# A helical minibinder against the strands of YqfC

A binding site built mostly of β-strands poses a mixed chemical problem. On the sporulation protein YqfC from Eubacterium, isoleucines and tyrosines lie among charged side chains and exposed backbone groups, so a binder must cover greasy surface while finding partners for the polar atoms it takes away from water. The binder here is a three-helix minibinder of 70 residues. All structures and outcomes below are computed predictions about the interface, not measurements.

Target sequence: MFNVDNEYDIPRDVINNECLCQITGRREVIVENYKRIKNISEEEIEVICKKYNIRVMGEKLIISYYNSDTMVIGGCVNEVLFC

Starting binder: QKDKEAQLDEAQKIFPERLNQVIESAGGKTKGMSAREVRRILKRLSSSARAEIKSILRAFQKAFSAIESQ

Structure prediction before any mutation:
Amino acid sequence: MFNVDNEYDIPRDVINNECLCQITGRREVIVENYKRIKNISEEEIEVICKKYNIRVMGEKLIISYYNSDTMVIGGCVNEVLFC
Amino acid sequence: QKDKEAQLDEAQKIFPERLNQVIESAGGKTKGMSAREVRRILKRLSSSARAEIKSILRAFQKAFSAIESQ
Repeated sequence: MFNVDNEYDIPRDVINNECLCQITGRREVIVENYKRIKNISEEEIEVICKKYNIRVMGEKLIISYYNSDTMVIGGCVNEVLFC
Repeated sequence: QKDKEAQLDEAQKIFPERLNQVIESAGGKTKGMSAREVRRILKRLSSSARAEIKSILRAFQKAFSAIESQ
């Protein structure tokens, strides 16, 4: 039995102020706590976080799932930039 | 410019509701769950439910890209 109040026991102030990225190989990026979607294309997906943007660049990028604050990006990932 | 941003914001909000409705109609749970947890649930849904979800996601990507390229 496990307490799941937040994912991975990350402090609340980090969750509220930062986007979180999980990069799995070159196949998937999960971005958490984003505010708005800025751009979607097969070569670039960019989201707006509180203090910066996250730009995922690659080839044949596709959104596998998303909600208001989290996006799962698949395809071939070449770069993840904090900009 | 302002009209474009409003269209993008609306698209971003409407499609997640459609996704969640399909998932829940197929027996999945979305309330209080992370996108990671929902992704795991998606693998257990019927192939017809998963196909409908994929179709909604493709429609979102097309709609968003079309607005951006105006």

In the starting model, helix 3 lies across target Ile37, Ile40 and Ile63. Helix 1 runs past target Tyr65 and Tyr66, and helix 2 reaches from that same Tyr65 to target Glu28 and Glu32. Each mutant is made from, and compared with, the parent sequence, meaning the best binder design so far.

## The polar rim and neighboring packing sites

All told, the mutant with alanine in place of Ser65 is predicted to bind the target about as well as the parent. The serine, on helix 3, hydrogen-bonds to the backbone of target Ile40, whereas alanine has no hydroxyl and only grazes that residue. This bond appears to add little, perhaps because water can replace it. The parent keeps serine.

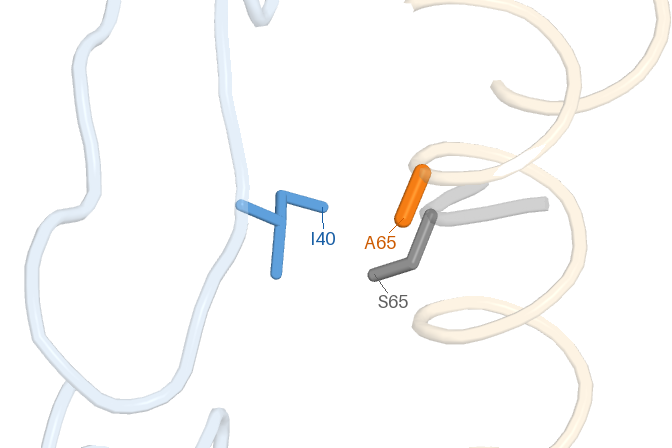
Alanine (new, orange) in place of binder Ser65 (old, gray), beside target Ile40 (blue). Only one of the repeated predictions is pictured each time, with dashes for its possible hydrogen bonds; the text counts only contacts that most of the models share.

With serine in place of Glu5, asparagine in place of Arg36 and tryptophan in place of Gln61, the modelled complex seems more loosely bound. In the parent, binder Glu5 hardly reaches the target, but binder Arg36 forms a salt bridge with target Glu32, and binder Gln61 hydrogen-bonds to the backbone of target Ile63. The mutant cannot be placed reliably, so its contacts are unknown. Lost charge and the bulky indole are both plausible causes, and none of the mutations is kept.

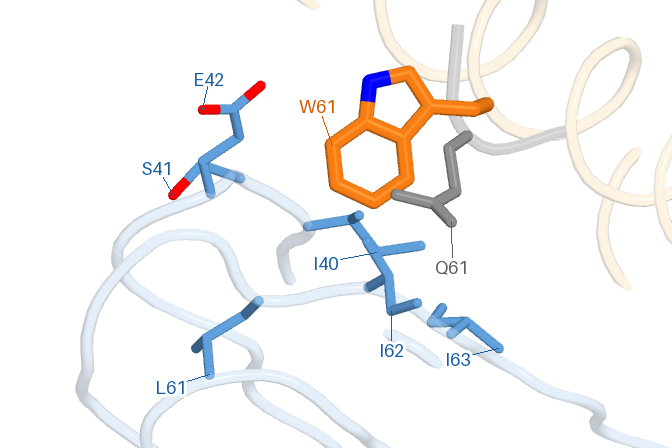
Tryptophan in place of binder Gln61, with target Ile40 to Glu42 and Leu61 to Ile63.

Predicted binding after putting phenylalanine in place of Leu42: reduced, tentatively. The leucine, on helix 2, rests against target Tyr65. The mutant has no dependable bound arrangement, so it is only an inference that a larger, rigid ring fits this space poorly. Leucine stays.

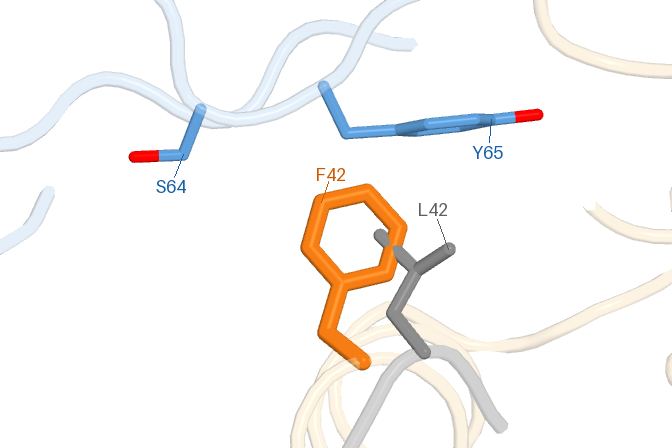
Phenylalanine in place of binder Leu42, near target Ser64 and Tyr65.

Lysine in place of Arg36 yields a binder predicted to be roughly equivalent to the parent sequence. Like arginine, lysine reaches from helix 2 to hydrogen-bond with target Gln22, lie against target Ile30 and pair with target Glu32, giving up only the packing against Gln22. Either long, positive side chain seems to serve, and the parent retains arginine.

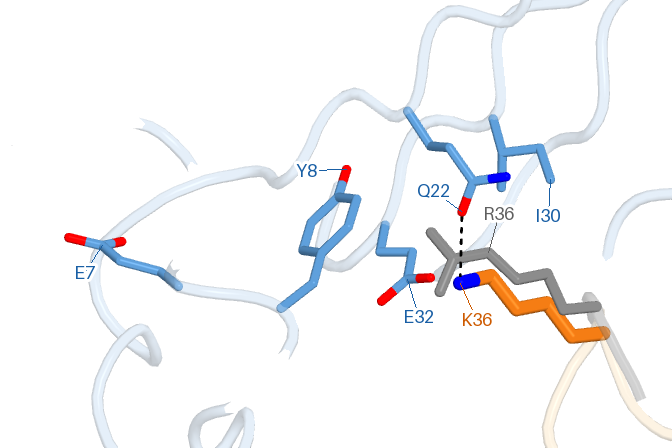
Lysine in place of binder Arg36, with target residues including Gln22, Ile30 and Glu32.

The mutant with leucine in place of Arg39, asparagine in place of Gln61 and tyrosine in place of Phe64 is expected to bind more weakly overall. Leucine cannot keep the arginine's salt bridge to target Glu28, asparagine has less reach toward target Ile63, and tyrosine adds a hydroxyl to a ring that covers target Ile37 through Ile40. Any of these could matter, and the predicted placement is too uncertain to show new contacts. The parent is unchanged.

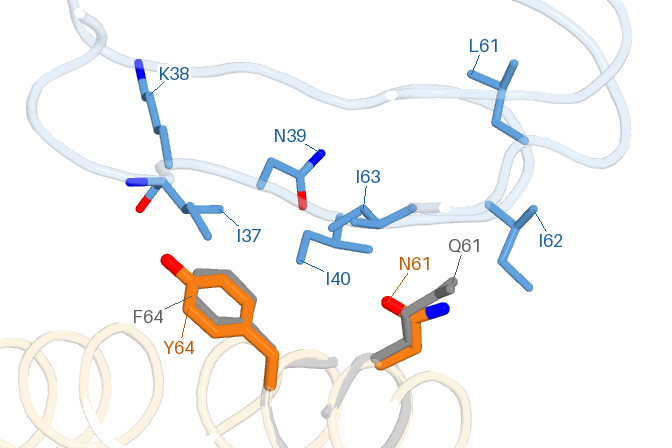
Tyrosine in place of binder Phe64 and asparagine in place of binder Gln61, with target Ile37 to Ile40 and Leu61 to Ile63.

## The tyrosine pair and the isoleucine patch

With glutamate in place of Pro16, the modelled complex seems far more tightly bound. Proline, in helix 1, sits against target Tyr66 and Asn67. Glutamate keeps that packing and adds hydrogen bonds from its backbone to target Tyr66 and from its side chain to the backbone of target Ser68. Nearby, binder Gln12 gives up its contact with target Arg36 and its bond to the backbone of target Ile37. It now bonds to target Tyr34 and meets target Tyr66 through packing and a backbone hydrogen bond.

Proline lacks an amide hydrogen and distorts helices, so removing it plausibly lets this stretch of backbone engage the tyrosine. This mutant becomes the parent sequence.

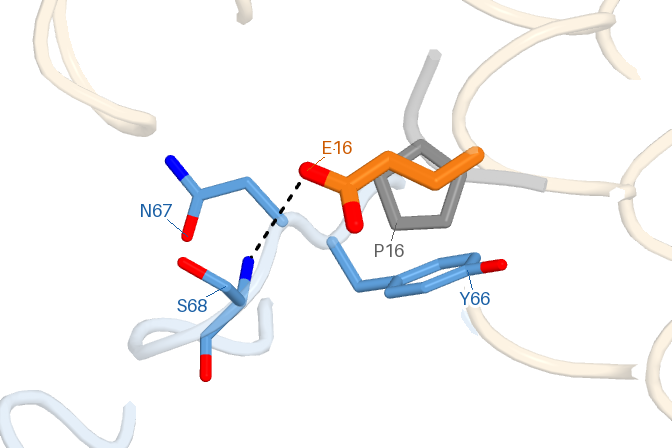
Glutamate in place of binder Pro16, with target Tyr66, Asn67 and Ser68.

Computed binding after putting aspartate in place of Glu16, alanine in place of Met33 and leucine in place of Phe60: greatly reduced, tentatively. Aspartate still bonds to target Tyr66 but misses target Asn67 and Ser68, and binder Gln12 loses its hold on target Tyr34 and Tyr66. Leucine keeps the phenylalanine's contacts with target Ile40 and Tyr66 but not those with Ile37 and Ile63. New bonds, including one from the backbone of the binder's loop residue Ala33 to target Thr70, evidently do not compensate. Thinner hydrophobic packing may contribute, though this mutant does not isolate it. All three mutations are dropped.

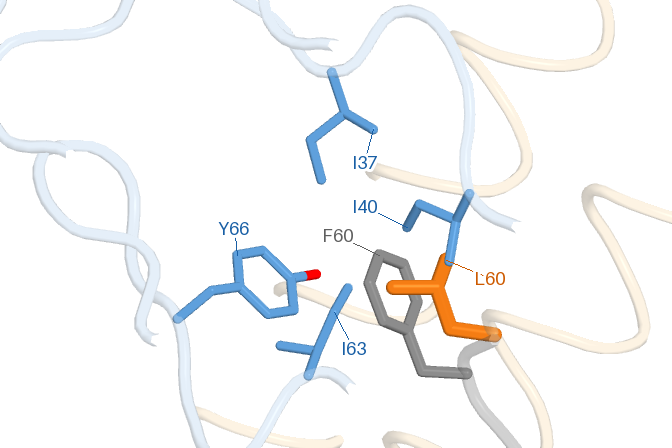
Leucine in place of binder Phe60, among target Ile37, Ile40, Ile63 and Tyr66.

Tyrosine in place of Gln61 yields a much looser binder in the prediction. Glutamine lies against target Ile40, Ile62 and Ile63 and hydrogen-bonds to the backbone of the last. Tyrosine retains only target Ile40, and the binder shifts, with its Ala35 moving from target Tyr65 and Thr70 to Ile30 and Glu32. The ring probably cannot meet the strand as the slimmer amide does. Glutamine stays.

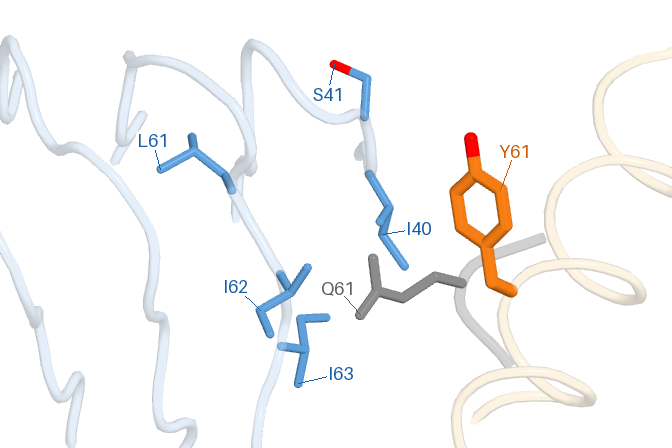
Tyrosine in place of binder Gln61, with target Ile40, Ser41 and Leu61 to Ile63.

All told, the mutant with valine in place of Phe60 is predicted to bind far more weakly. Phenylalanine spans target Ile37, Ile40, Ile63 and Tyr66, while valine reaches only the tyrosine. Binder Ala35 also loses target Tyr65 and Thr70. As a lone mutation, this supports the idea that the large ring is needed to cover the isoleucine patch, and the parent keeps it.

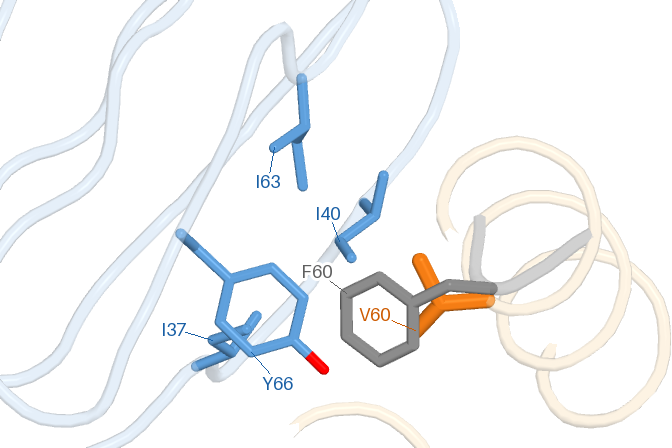
Valine in place of binder Phe60, among target Ile37, Ile40, Ile63 and Tyr66.

With asparagine in place of Val38, the computed complex seems much more loosely bound. Both side chains contact target Tyr65 from helix 2, and asparagine even adds a hydrogen bond to it, so the contacts do not explain the result. One possibility is that stripping water from the amide costs more than the bond repays. Valine is retained.

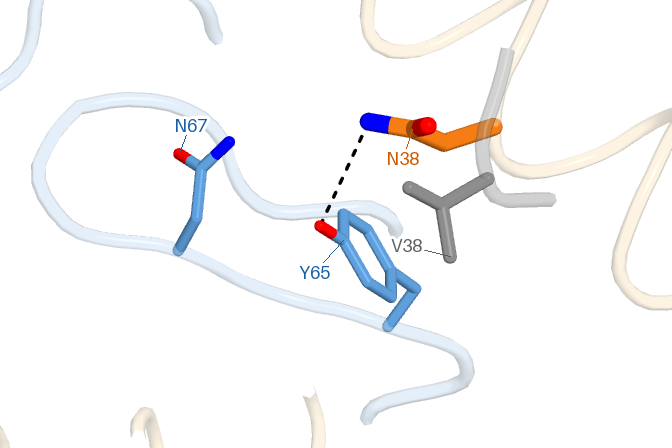
Asparagine in place of binder Val38, near target Tyr65 and Asn67.

Predicted binding after putting glycine in place of Glu16: about unchanged, tentatively. Glycine loses the packing against target Tyr66 and Asn67 and the bond to target Ser68, but its backbone still hydrogen-bonds to Tyr66. This suggests that the earlier gain comes mostly from replacing proline with an ordinary backbone amide, with little owed to the acidic side chain. Glutamate remains in the parent.

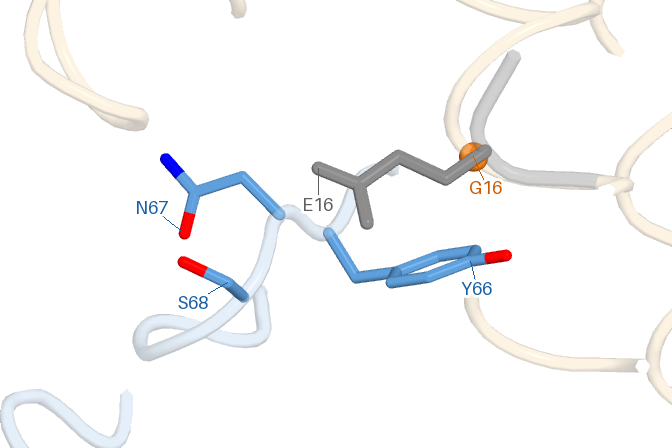
Glycine in place of binder Glu16, with target Tyr66, Asn67 and Ser68.

Asparagine in place of Gln61, applied alone, yields a binder predicted to be far looser. The amide is the same but the side chain is one methylene shorter, and it merely brushes target Ile40, losing the packing against target Ile62 and Ile63 along with the backbone bond. Some helix 2 contacts also fall away. Reach appears to matter as well as chemistry here, and the mutation is set aside.

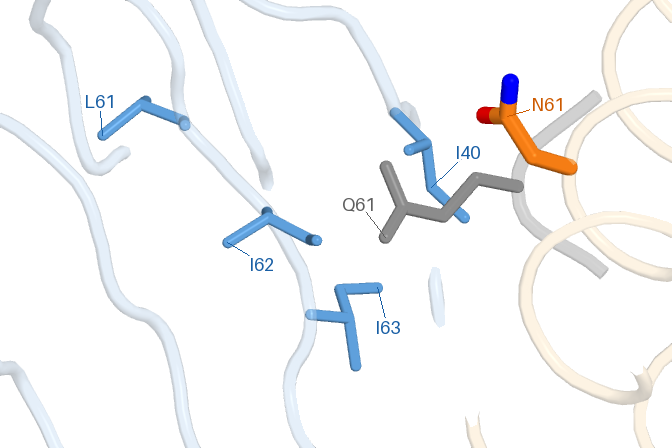
Asparagine in place of binder Gln61, with target Ile40 and Leu61 to Ile63.

## The faces of helices 1 and 3

Taken as a whole, the mutant with methionine in place of Leu8, valine in place of Gln12 and lysine in place of Met33 is predicted to bind more strongly. Valine gives up the glutamine's bond to target Tyr34 and its packing against target Tyr66, but keeps contact with target Ile37 and the backbone bond to Tyr66. Binder position 8 has no lasting target contact before or after, and position 33 loses a faint one with target Asn67. Binder Ala35 and Arg36 also shed some packing.

The contacts do not account for the gain. A nonpolar valine may suit target Ile37, but no single mutation can be credited. All three join Glu16 in the new parent sequence.

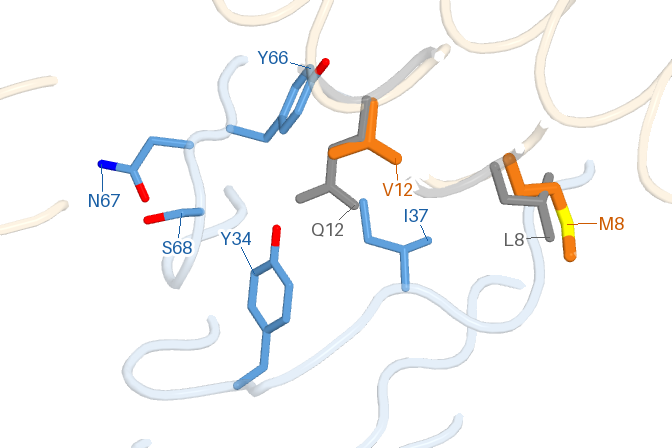
Valine in place of binder Gln12 and methionine in place of binder Leu8, with target residues including Tyr34, Ile37 and Tyr66.

With tryptophan in place of Glu5, alanine in place of Arg39 and tyrosine in place of Phe60, the modelled complex seems far more loosely bound. Tryptophan leans on target Arg36 as glutamate does, alanine forfeits the salt bridge to target Glu28, and tyrosine loses contact with target Ile37. The missing charge pair or a hydroxyl among isoleucines could each be costly, but their effects cannot be separated. The parent stands.

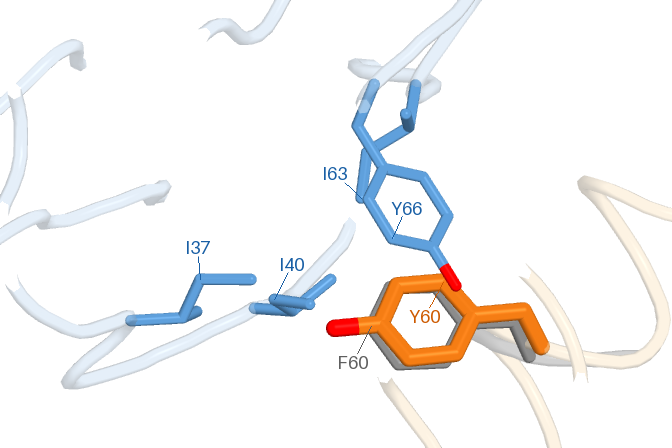
Tyrosine in place of binder Phe60, among target Ile37, Ile40, Ile63 and Tyr66.

Expected binding after putting tryptophan in place of Phe15: essentially unchanged, tentatively. Either ring on helix 1 only skims target Tyr66, so the extra aromatic surface seems to find nothing to cover. Phenylalanine is kept.

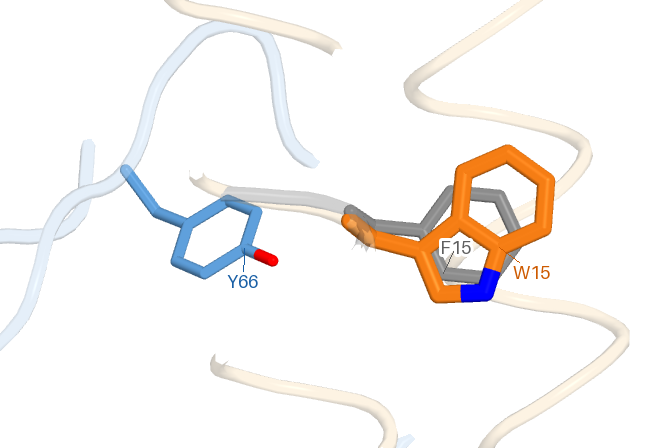
Tryptophan in place of binder Phe15, near target Tyr66.

Isoleucine in place of Gln61 yields a looser binder in the model. In this parent, glutamine hydrogen-bonds to the backbones of target Leu61 and Ile63. Isoleucine still nestles against target Ile40 and Ile63, but it loses target Ile62, and its side chain cannot make those bonds. Hydrophobic contact alone appears insufficient, and glutamine stays.

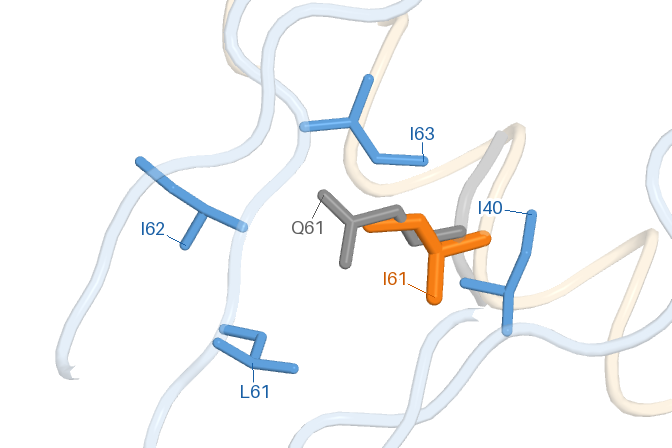
Isoleucine in place of binder Gln61, with target Ile40 and Leu61 to Ile63.

All told, the mutant with tryptophan in place of Asp9, asparagine in place of Arg36 and isoleucine in place of Phe60 is predicted to bind much more weakly. Tryptophan removes the aspartate's salt bridge with the target's Arg36. The binder's own Arg36 rests on target Gln22, which asparagine scarcely reaches. Isoleucine makes only glancing contact with target Ile40 and Tyr66 and misses target Ile37 and Ile63. Every helix loses contacts, so the cost may be shared, and nothing is carried forward.

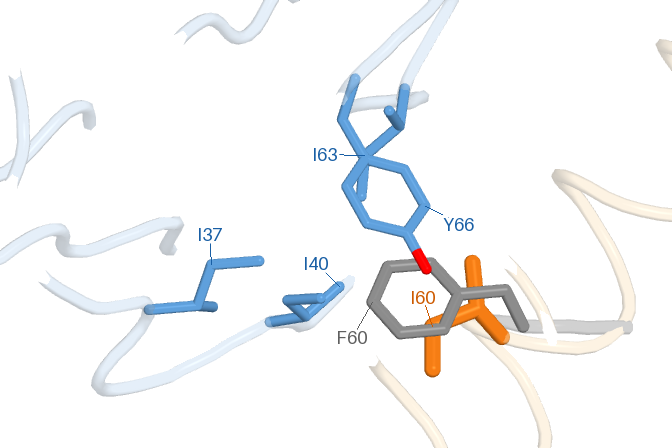
Isoleucine in place of binder Phe60, among target Ile37, Ile40, Ile63 and Tyr66.

With valine in place of Phe60 in the current parent, the predicted complex seems more loosely bound. Valine again touches target Tyr66 but none of the isoleucines. Binder Gln61 also loses its packing against target Ile62 and Ile63 and its bond to the latter's backbone, which suggests that the ring helps seat its neighbor. Phenylalanine remains.

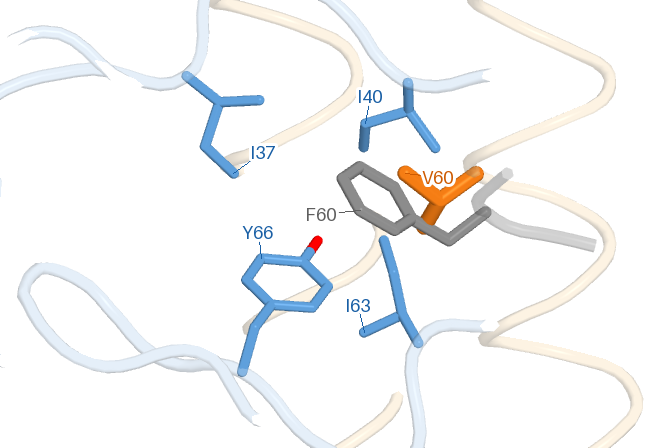
Valine in place of binder Phe60, with target Ile37, Ile40, Ile63 and Tyr66.

Modelled binding after putting tryptophan in place of Ala11: reduced, tentatively. Both residues on helix 1 make only marginal contact with target Tyr66, while binder Glu68, on helix 3, stops packing against target Asn39. The local contacts offer no clear explanation, and alanine is retained.

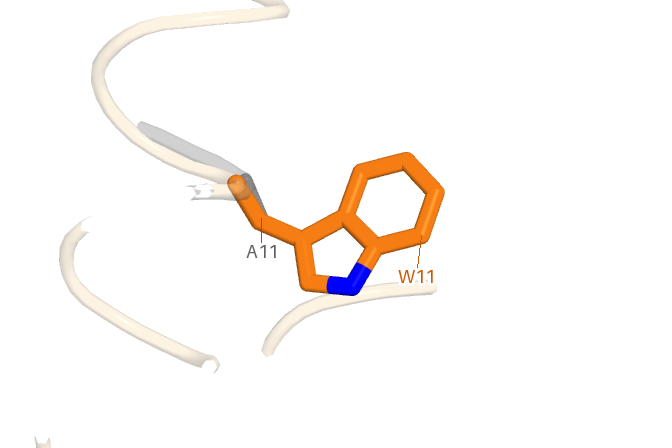
Tryptophan in place of binder Ala11, with no target residue near enough to be drawn.

## The interface as a whole

The best design overall carries methionine in place of Leu8, valine in place of Gln12, glutamate in place of Pro16 and lysine in place of Met33. It is predicted to bind far better than the starting design, and its interface is modelled with confidence.

Final binder: QKDKEAQMDEAVKIFEERLNQVIESAGGKTKGKSAREVRRILKRLSSSARAEIKSILRAFQKAFSAIESQ

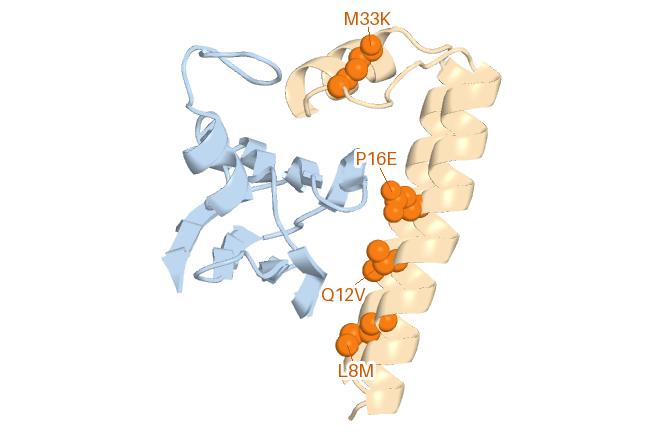
The whole final complex, with the target in pale blue, the binder in pale orange and the side chains that differ from the start as orange spheres.

On helix 3, the predictions favor phenylalanine at binder position 60 to span target Ile37, Ile40, Ile63 and Tyr66, and glutamine at 61 to carry an amide to the target backbone, with binder Leu57 and Phe64 packing on either side. On helix 1, they favor a backbone free to hydrogen-bond with target Tyr66: glutamate or glycine serves at 16, and valine is accommodated at 12. Against target Tyr65, they favor aliphatic residues of moderate size, valine at binder position 38 and leucine at 42. At the rim, binder position 36 accepts arginine or lysine. The salt bridges from binder Asp9 to target Arg36 and from binder Arg39 to target Glu28 seem worth keeping, though neither is tested alone.

The predictions disfavor proline at binder position 16, a small side chain such as valine at 60, asparagine at 38, and shorter, aromatic or purely hydrophobic replacements for Gln61. Added aromatic bulk brings no predicted benefit at 15 and is best avoided at 11 and 42.